# Editing a minibinder against a Carnobacterium divergens WxL domain-containing protein

Target sequence: MKKLLVATVAILGLFLGNSARAEEEKTSSVEYMKSSSYEIEIPARIVLNKNESTSFVIWTKLNITPSENLEVRVIEGVSDEGNIDLNRKNSNDKVTTSLYIKKSGLMTEDKLLTKSENLVETFAGKTSDSNGGIKNGTPMLIGPPVGKLLAGSYSGTITFQTELVNVSNKKDLVLN

Starting binder, 64 residues: MSREPVAAEVDDDGGVIYIRYRQDPDERRPRYSARLADSPDGLDLSEVFDPEELALVEAALRRR

Predicted starting complex, target first:
């Protein structure tokens, strides 16, 4: 937000006196700036199911410029292999789970998130149907615990980051 | 300065709890963490949530 609101009034001059041939046009720039905003709801707690995946939703509401994307990534808690550690309380034992983006379609598998492939979703300011205040849900799955389940409580943490990024305008340069 | 909890939501089954944080207009990279548990009985809510978050969660549970 470095641009100042500048109001310049364009006055189409009427001169005193009879002048049928002197017309002058003046133009003012009228400007307004609305800052980009977004609101993300990401779960604080997820209780896993023993024998099936657990569904949850990341909710997003945005009003961003066409030059911006909003990116959602999982940045901590997921290994390069896609494993999330669940540690047994008062012990060194652990089991694992996995995090997925839920995909629709008969021929489409859910997308496993890994440390290197950690992008959950991108909302493009130029094209997103959610822009301007409509709440968008990103359906997610987290798998049941995998491993030797000894008696006790298991827990872990995963961390998401949202980032508002400016996009390149290279397409607006010379095509060829 | 970065994360200020402003609301909590609990799903119908109580398995997922959301905390909404205030968006800082100057913060372009906020972080959000989820705590995973094998059962609701395995963790005390006071062990999962900070006091400010817990107050919001308890209020949300009363609204159900």
């Amino acid at each position: 937000m470095k641009k100042l609101l500048v109001a310049t009034v364009a006055i189409l001059g009427l001169f005193l006196g009879n002048s049928a041939r002197a017309e002058e046009e003046k133009t003012s720039s009228v400007e307004y700036m609305k800052s980009s905003s977004y609101e993300i709801e990401i779960p604080a707690r997820i209780v896993l199911n023993k024998n099936e995946s657990t569904s949850f939703v990341i909710w997003t509401k945005l009003n961003i410029t066409p030059s911006e994307n909003l990116e959602v990534r999982v940045i901590e808690g997921v290994s390069d292999e896609g494993n999330i550690d669940l540690n047994r309380k008062n012990s060194n034992d652990k089991v694992t789970t996995s995090l997925y983006i839920k995909k629709s379609g008969l021929m489409t598998e859910d997308k496993l998130l890994t440390k290197s492939e950690n992008l959950v979703e991108t909302f493009a300011g130029k094209t997103s149907d959610s822009n301007g205040g409509i709440k968008n849900g990103t359906p997610m799955l987290i798998g049941p615990p995998v491993g030797k389940l000894l008696a006790g409580s298991y827990s872990g943490t995963i961390t998401f980051q949202t980032e508002l990024v400016n996009v390149s305008n290279k397409k607006d340069l010379v095509l060829n | 300065m970065s994360r200020e909890p402003v609301a909590a939501e609990v799903d119908d089954d109580g398995g997922v709890i959301y905390i909404r944080y205030r968006q800082d207009p100057d913060e372009r990279r906020p972080r959000y963490s989820a705590r995973l548990a094998d059962s609701p009985d395995g963790l005390d809510l006071s062990e999962v949530f900070d006091p400010e978050e817990l107050a919001l969660v308890e209020a949300a549970l009363r609204r159900r």

The site lay mostly along two stretches of target strand, roughly Y38 to V47 and Y154 to L164. The binder's second strand ran along the first stretch, while its third strand made backbone hydrogen bonds to both. Binder Y18, Y32 and L36 rested on largely hydrophobic surfaces, and several binder arginines paired with target glutamates.

All structures and outcomes here were predicted computationally, and none was checked by experiment. Each mutant was built on the working design, meaning the best one so far, and compared with it. Below, residues belong to the binder unless marked as the target's.

## The flanking loops and the strands between them

The G15L mutant was predicted to bind far less tightly than the starting design. G15 sat in the loop before the second strand, its backbone hydrogen bonded to that of target V47. With leucine there, the binder could not be placed reliably. A branched hydrophobic side chain may have suited this turn poorly.

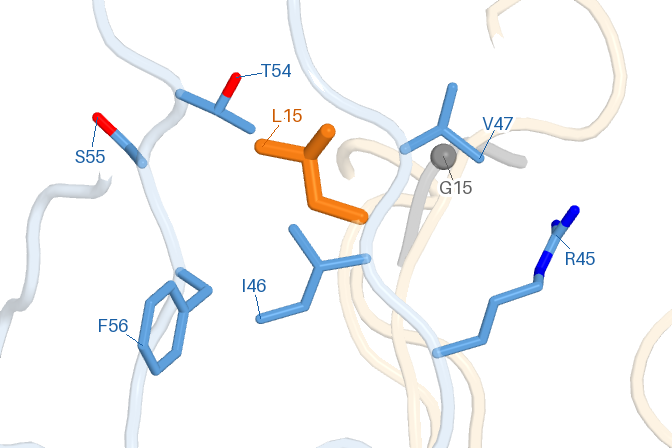
G15L overlaid on the earlier pose near target R45, I46 and V47, with the old residue gray, the new one orange and the target's residues blue. The close-ups each come from a single predicted structure, whose polar contacts are dashed; the description keeps to bonds found in a majority of the models.

Introducing R28L lowered predicted binding sharply. At the other end of the site, this loop arginine had formed a salt bridge with target E68 and both touched and hydrogen bonded to target L164. Leucine cannot make that salt bridge, which may have mattered, but the mutant gave no dependable complex to inspect.

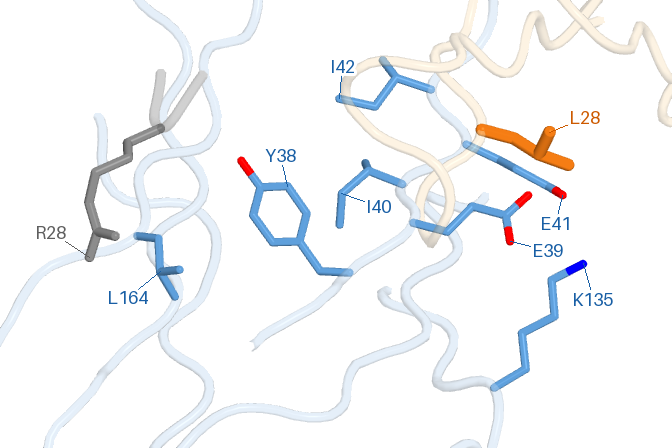
R28L superimposed on the earlier pose, with target Y38, E39 and L164.

With A34S, binding was expected to be compromised. A34, in the third strand, had shared a backbone hydrogen bond with target I158. The mutant docked differently, leaving the serine only grazing target I40 and E41. A hydroxyl was plausibly unwelcome in the alanine's nonpolar surroundings.

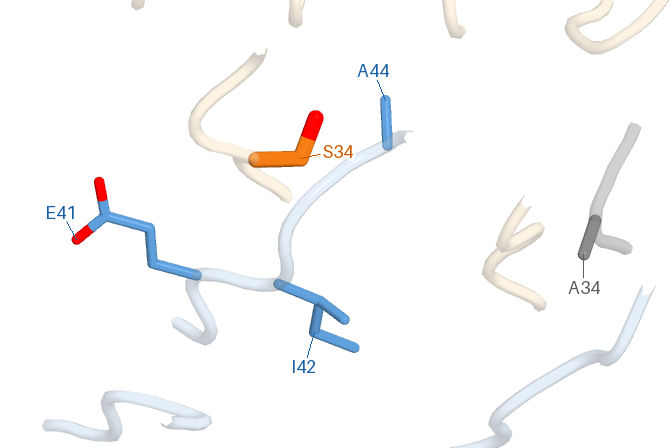
A34S near target E41, I42 and A44, with the old binder overlaid on the new pose.

Under Y18N+A34F+L36S, modelled affinity moved far downward. Y18 had lain against target I42, P43, V57 and W59, and L36 against a patch including target I46, L86, I142 and I158. Both became small and polar while position 34 gained a bulky ring. No trustworthy arrangement emerged, and the blame could not be divided among the edits.

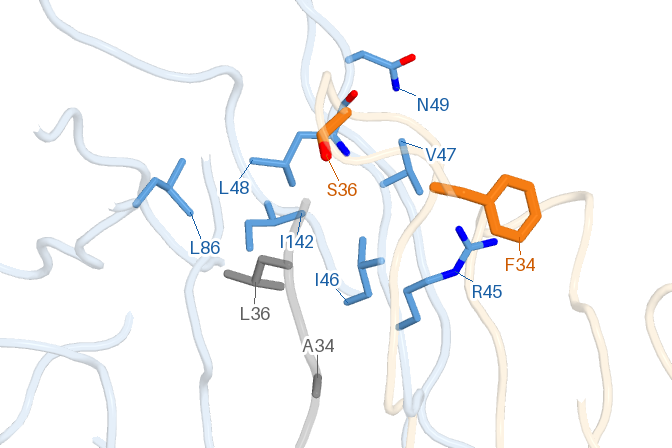
L36S and A34F on the earlier pose, with target I46, L48, L86 and I142.

Following G15N+Q23M+G42Y, the binder was predicted to hold the target less tightly. Beforehand, G15 had bonded to the backbone of target V47, Q23 had leaned on target Y38, and loop residue G42 had just brushed target S153. Replacing glycines restricts how loops can bend, but the mutant's placement was too uncertain to show a cause.

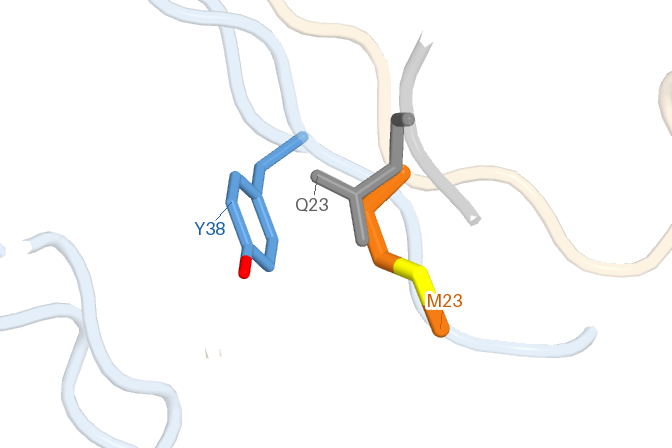
Q23M beside target Y38.

## The loop into the third strand, and the strand itself

Against Q23D+P30A+R31A, the working design was computed to be much the better binder. Q23 and P30 had both contacted target Y38, and P30 also met target T162. R31 had stretched over target I75, T159 and Q161 and formed a salt bridge with target E76. No reliable complex was found, possibly because the edits removed that reach and charge along with the proline's rigidity.

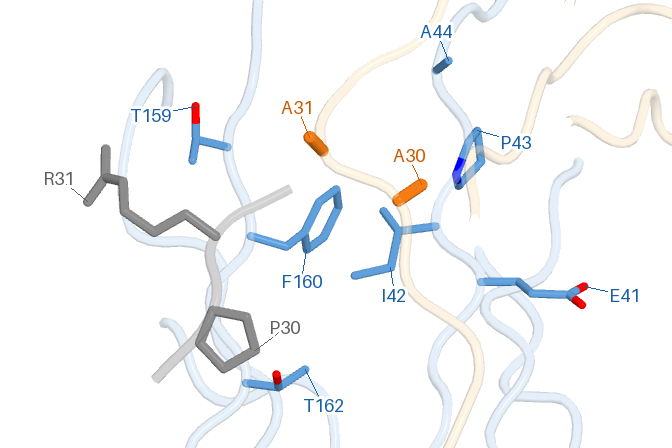
R31A and P30A on the earlier pose, with target T159, F160 and T162.

The R29Q mutant was expected to bind far less tightly than the working design. Loop residue R29 had rested along target Q161 and E163, pairing its charge with the glutamate. Glutamine is shorter and neutral, so either reach or charge could have mattered, and the uncertain docking did not distinguish them.

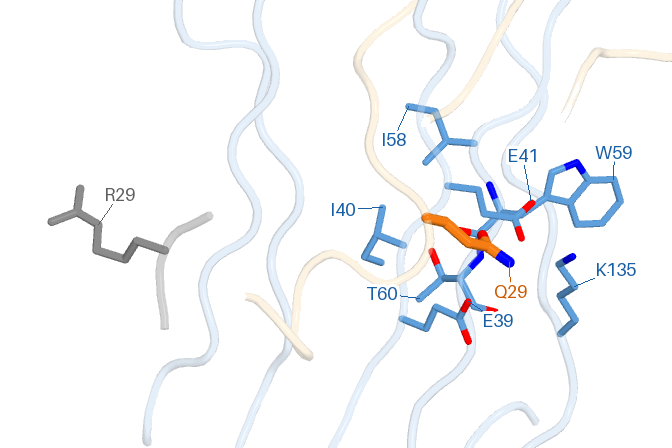
R29Q overlaid on the earlier pose, with target E39, E41 and W59.

Introducing R29Y+P30K+A37L greatly lowered predicted binding. Besides changing the loop that met target T162 and E163, this enlarged A37, whose backbone had bonded to target I46 and L48. Crowding between closely paired strands was one possibility, but the mutant had no settled placement and no edit was isolated.

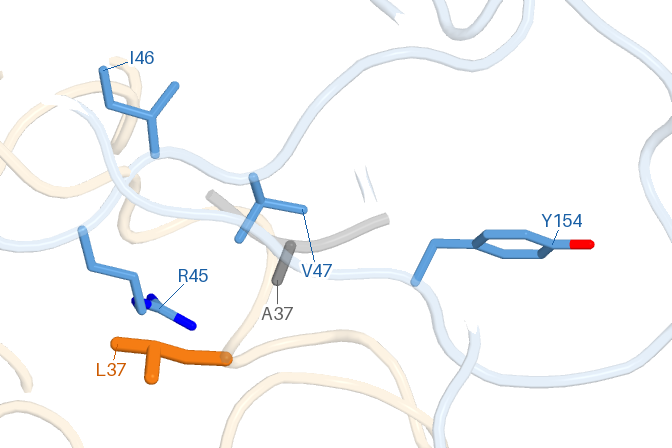
A37L on the earlier pose, with target I46, V47 and Y154.

With I17R+R29M+L36A, predicted binding was essentially untouched. R17 kept the backbone bond to target A44 but lost the one to target R45. A36 kept its bond to target G156 while giving up leucine's hydrophobic contacts. M29 lost the salt bridge yet still lay along target Q161 and E163, suggesting that a long, flexible side chain could serve without a charge in this combination.

Elsewhere, Y21 and Q23 gained backbone bonds to target I40 and Y38, and R28 lost its hydrogen bonds to target L164. Gains may have offset losses. The edits were not kept.

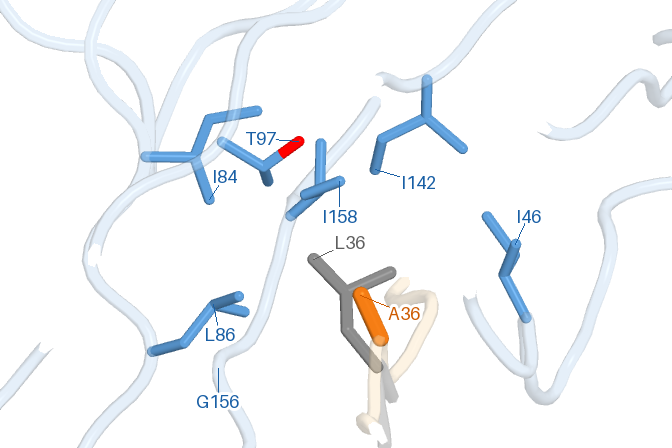
L36A among target I46, L86, I142 and I158.

Under R28W+Y32N+V48Q, computed affinity fell steeply. The edits removed the charge that had paired with target E68, the ring that had covered target I40, I42 and T162, and a loop valine that had touched target R45. Any of these losses could have contributed, and the complex could not be modelled with confidence.

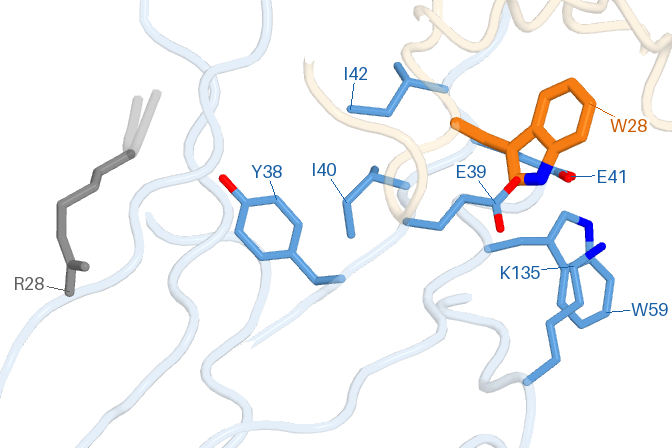
R28W superimposed on the earlier pose, with target Y38, I40 and W59.

Following S33W, the binder was predicted to bind much less tightly. The small serine in the third strand had hydrogen bonded to target T159. Tryptophan removed that hydroxyl and may have been too large for the space, although no convincing pose was available to confirm a clash.

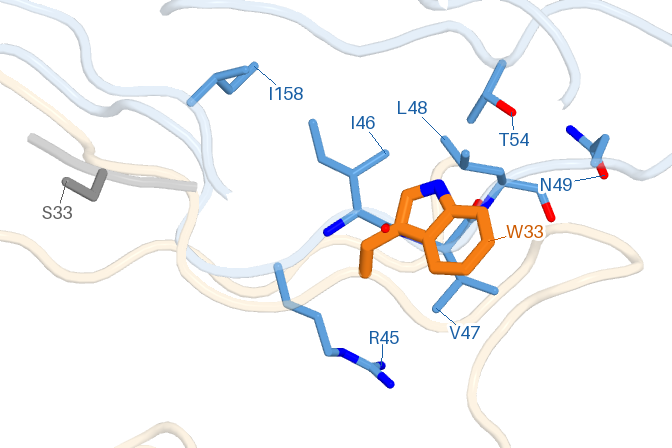
S33W on the earlier pose, with target I46, L48 and I158.

Compared with Y32T, the working design remained the better predicted binder. The tyrosine had spanned target I40, I42 and T162 while its backbone paired with target F160. With threonine the binder shifted, and the new residue only skimmed target Y38 and E39. Threonine generally suits strands, so the missing aromatic surface was the likelier problem.

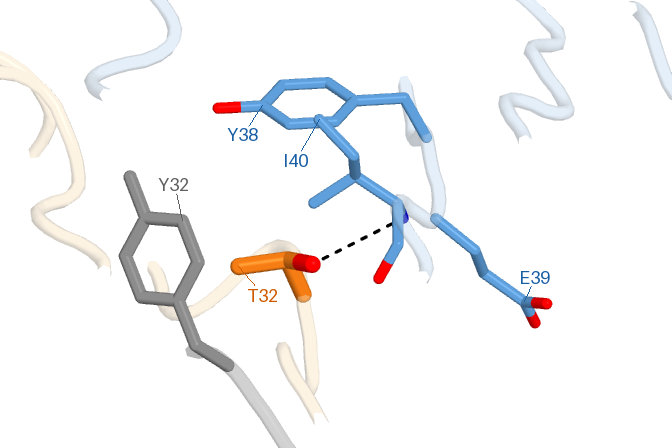
Y32T near target Y38, E39 and I40, with the old binder overlaid on the new pose.

## Around target R45, V47 and Y154

The R35L mutant was predicted to bind far more tightly than the working design, which was still the starting sequence. This third-strand position kept its backbone bonds to target A44 and I46, and leucine added contact with target R45. Replacing a positive charge near that arginine with a group able to rest on its hydrocarbon stem was a plausible benefit.

Nearby, G15 gained a hydrogen bond to target R45, V16 traded target P43 for I46, and Y18 traded target V57 for F56. R20 lost its salt bridge with target E39. The gain may therefore have reflected a wider adjustment of the interface. R35L was carried forward.

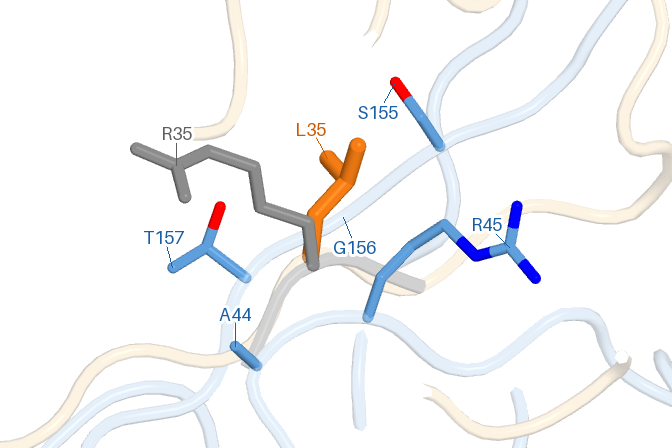
R35L with target A44, R45 and T157.

Introducing G15N left predicted binding about where it was. Asparagine preserved glycine's backbone bonds to target R45 and V47, and added packing against that valine and a hydrogen bond to target N49. The loop evidently did not require glycine in this background, but the extra contacts brought no clear benefit, and the edit was not kept.

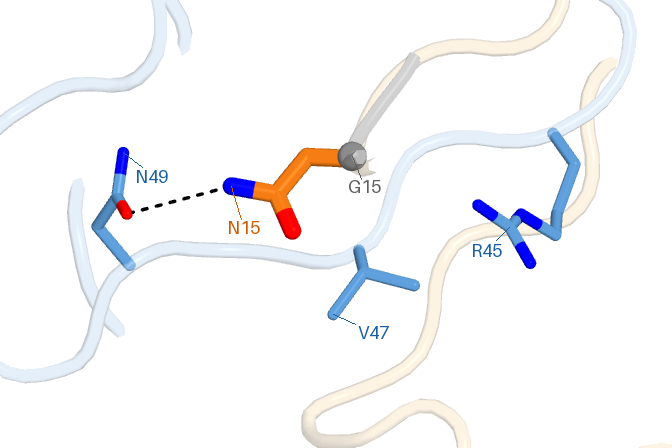
G15N beside target R45, V47 and N49.

With D38E, binding was expected to be largely unchanged. Just past the third strand, D38 had touched target S153 and Y154 and hydrogen bonded to the latter's backbone. The longer glutamate retained only the backbone pairing with target Y154, but reached target K50 for a salt bridge. This looked like an even exchange, and D38 stayed.

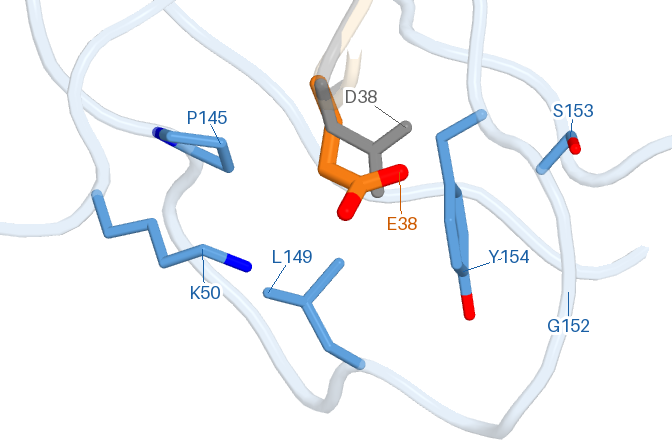
D38E with target K50, S153 and Y154.

Under P40D, modelled affinity hardly moved. The loop proline had rested on target V47, whereas aspartate made only glancing contact with target R45 and V47. R20 also regained its salt bridge with target E39. The proline's contact seemed either minor or compensated, and the working design still carried R35L alone.

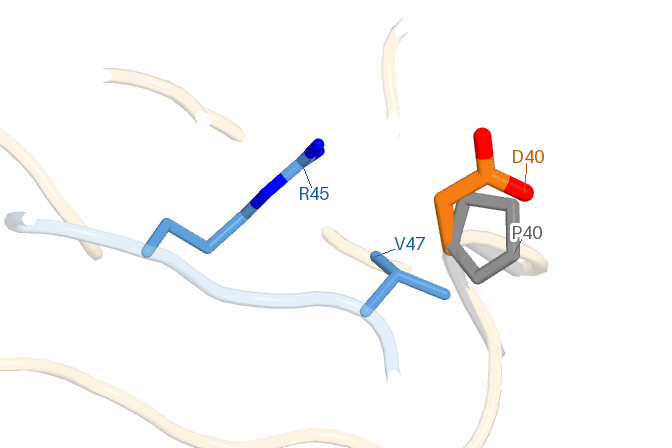
P40D near target R45 and V47.

## The two ends of the second strand

Following G15N+Q23I+L35R, the binder was predicted to bind more tightly, and this mutant became the working design. N15 kept glycine's backbone bonds and added contact with target V47. I23, like the glutamine before it, paired with the backbone of target Y38 and leaned on that residue. The restored R35 gave up leucine's contact with target R45 and instead lay against target T157, hydrogen bonding to it. Y32 also gained contact with target Q161.

Isoleucine favors strands and suits an aromatic neighbor, which may have helped, but no single edit could take the credit. Since arginine returned in an improved design, its charge was apparently not a fixed liability at position 35.

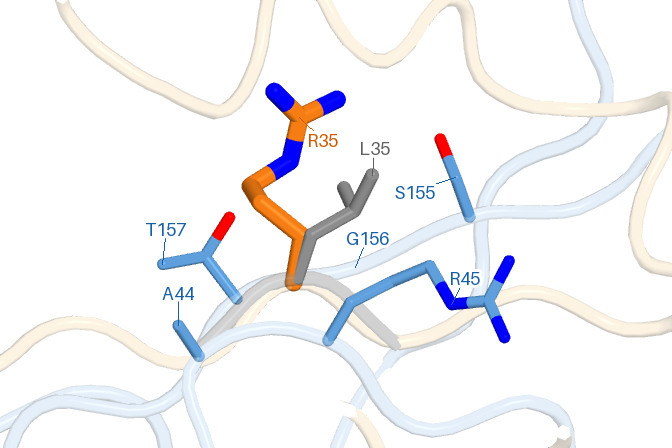
L35R with target R45, G156 and T157.

With I23H in place, the working design was roughly matched in predicted binding. Histidine kept isoleucine's backbone pairing and packing with target Y38 and added a hydrogen bond to it. Meanwhile, P25 lost contact with target S36, and Y32 with target Q161. The position thus appeared to accept a polar ring as well as an aliphatic group, and I23 was retained.

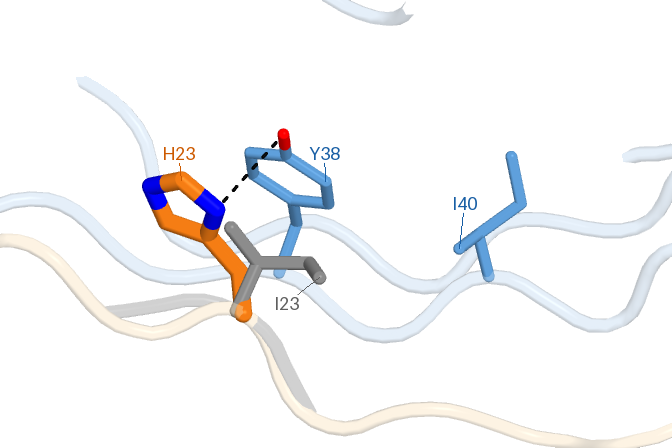
I23H beside target Y38 and I40.

## The interface as a whole

The best design overall differed from the start only by G15N+Q23I. It was predicted to bind far better than the starting binder, with a confidently modelled interface.

Final sequence: MSREPVAAEVDDDGNVIYIRYRIDPDERRPRYSARLADSPDGLDLSEVFDPEELALVEAALRRR

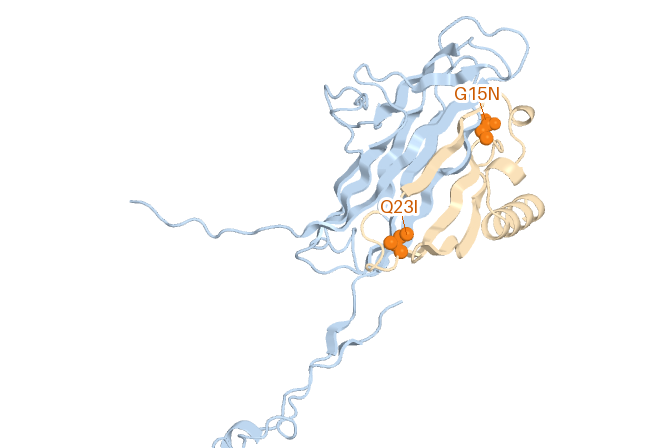
The whole final complex, with the target pale blue, the binder pale orange and the side chains from G15N and Q23I as orange spheres.

The predictions favored a binder whose second and third strands pair, backbone to backbone, with target Y38 to L48 and Y154 to T162. The clearest side-chain preferences lay in the third strand: an aromatic ring at 32 over target I40 and I42, a small hydrogen-bonding residue at 33 facing target T159, and alanine at 34. Y18 on target P43 and F56, R31 at target E76, and L36 in the hydrophobic patch also carried the final interface, although none was tested alone and alanine at 36 was tolerated in one combination.

Toward the edges, the predictions favored asparagine at 15 together with isoleucine or histidine at 23, and a long side chain at 29 along target Q161 and E163. Position 35 accepted leucine or arginine depending on the accompanying edits, while 38 and 40 tolerated the acidic replacements tried. R28 was worth keeping, though the final contacts did not explain why. On these predictions, the single edits to avoid were leucine at 15 or 28, glutamine at 29, threonine at 32, tryptophan at 33 and serine at 34.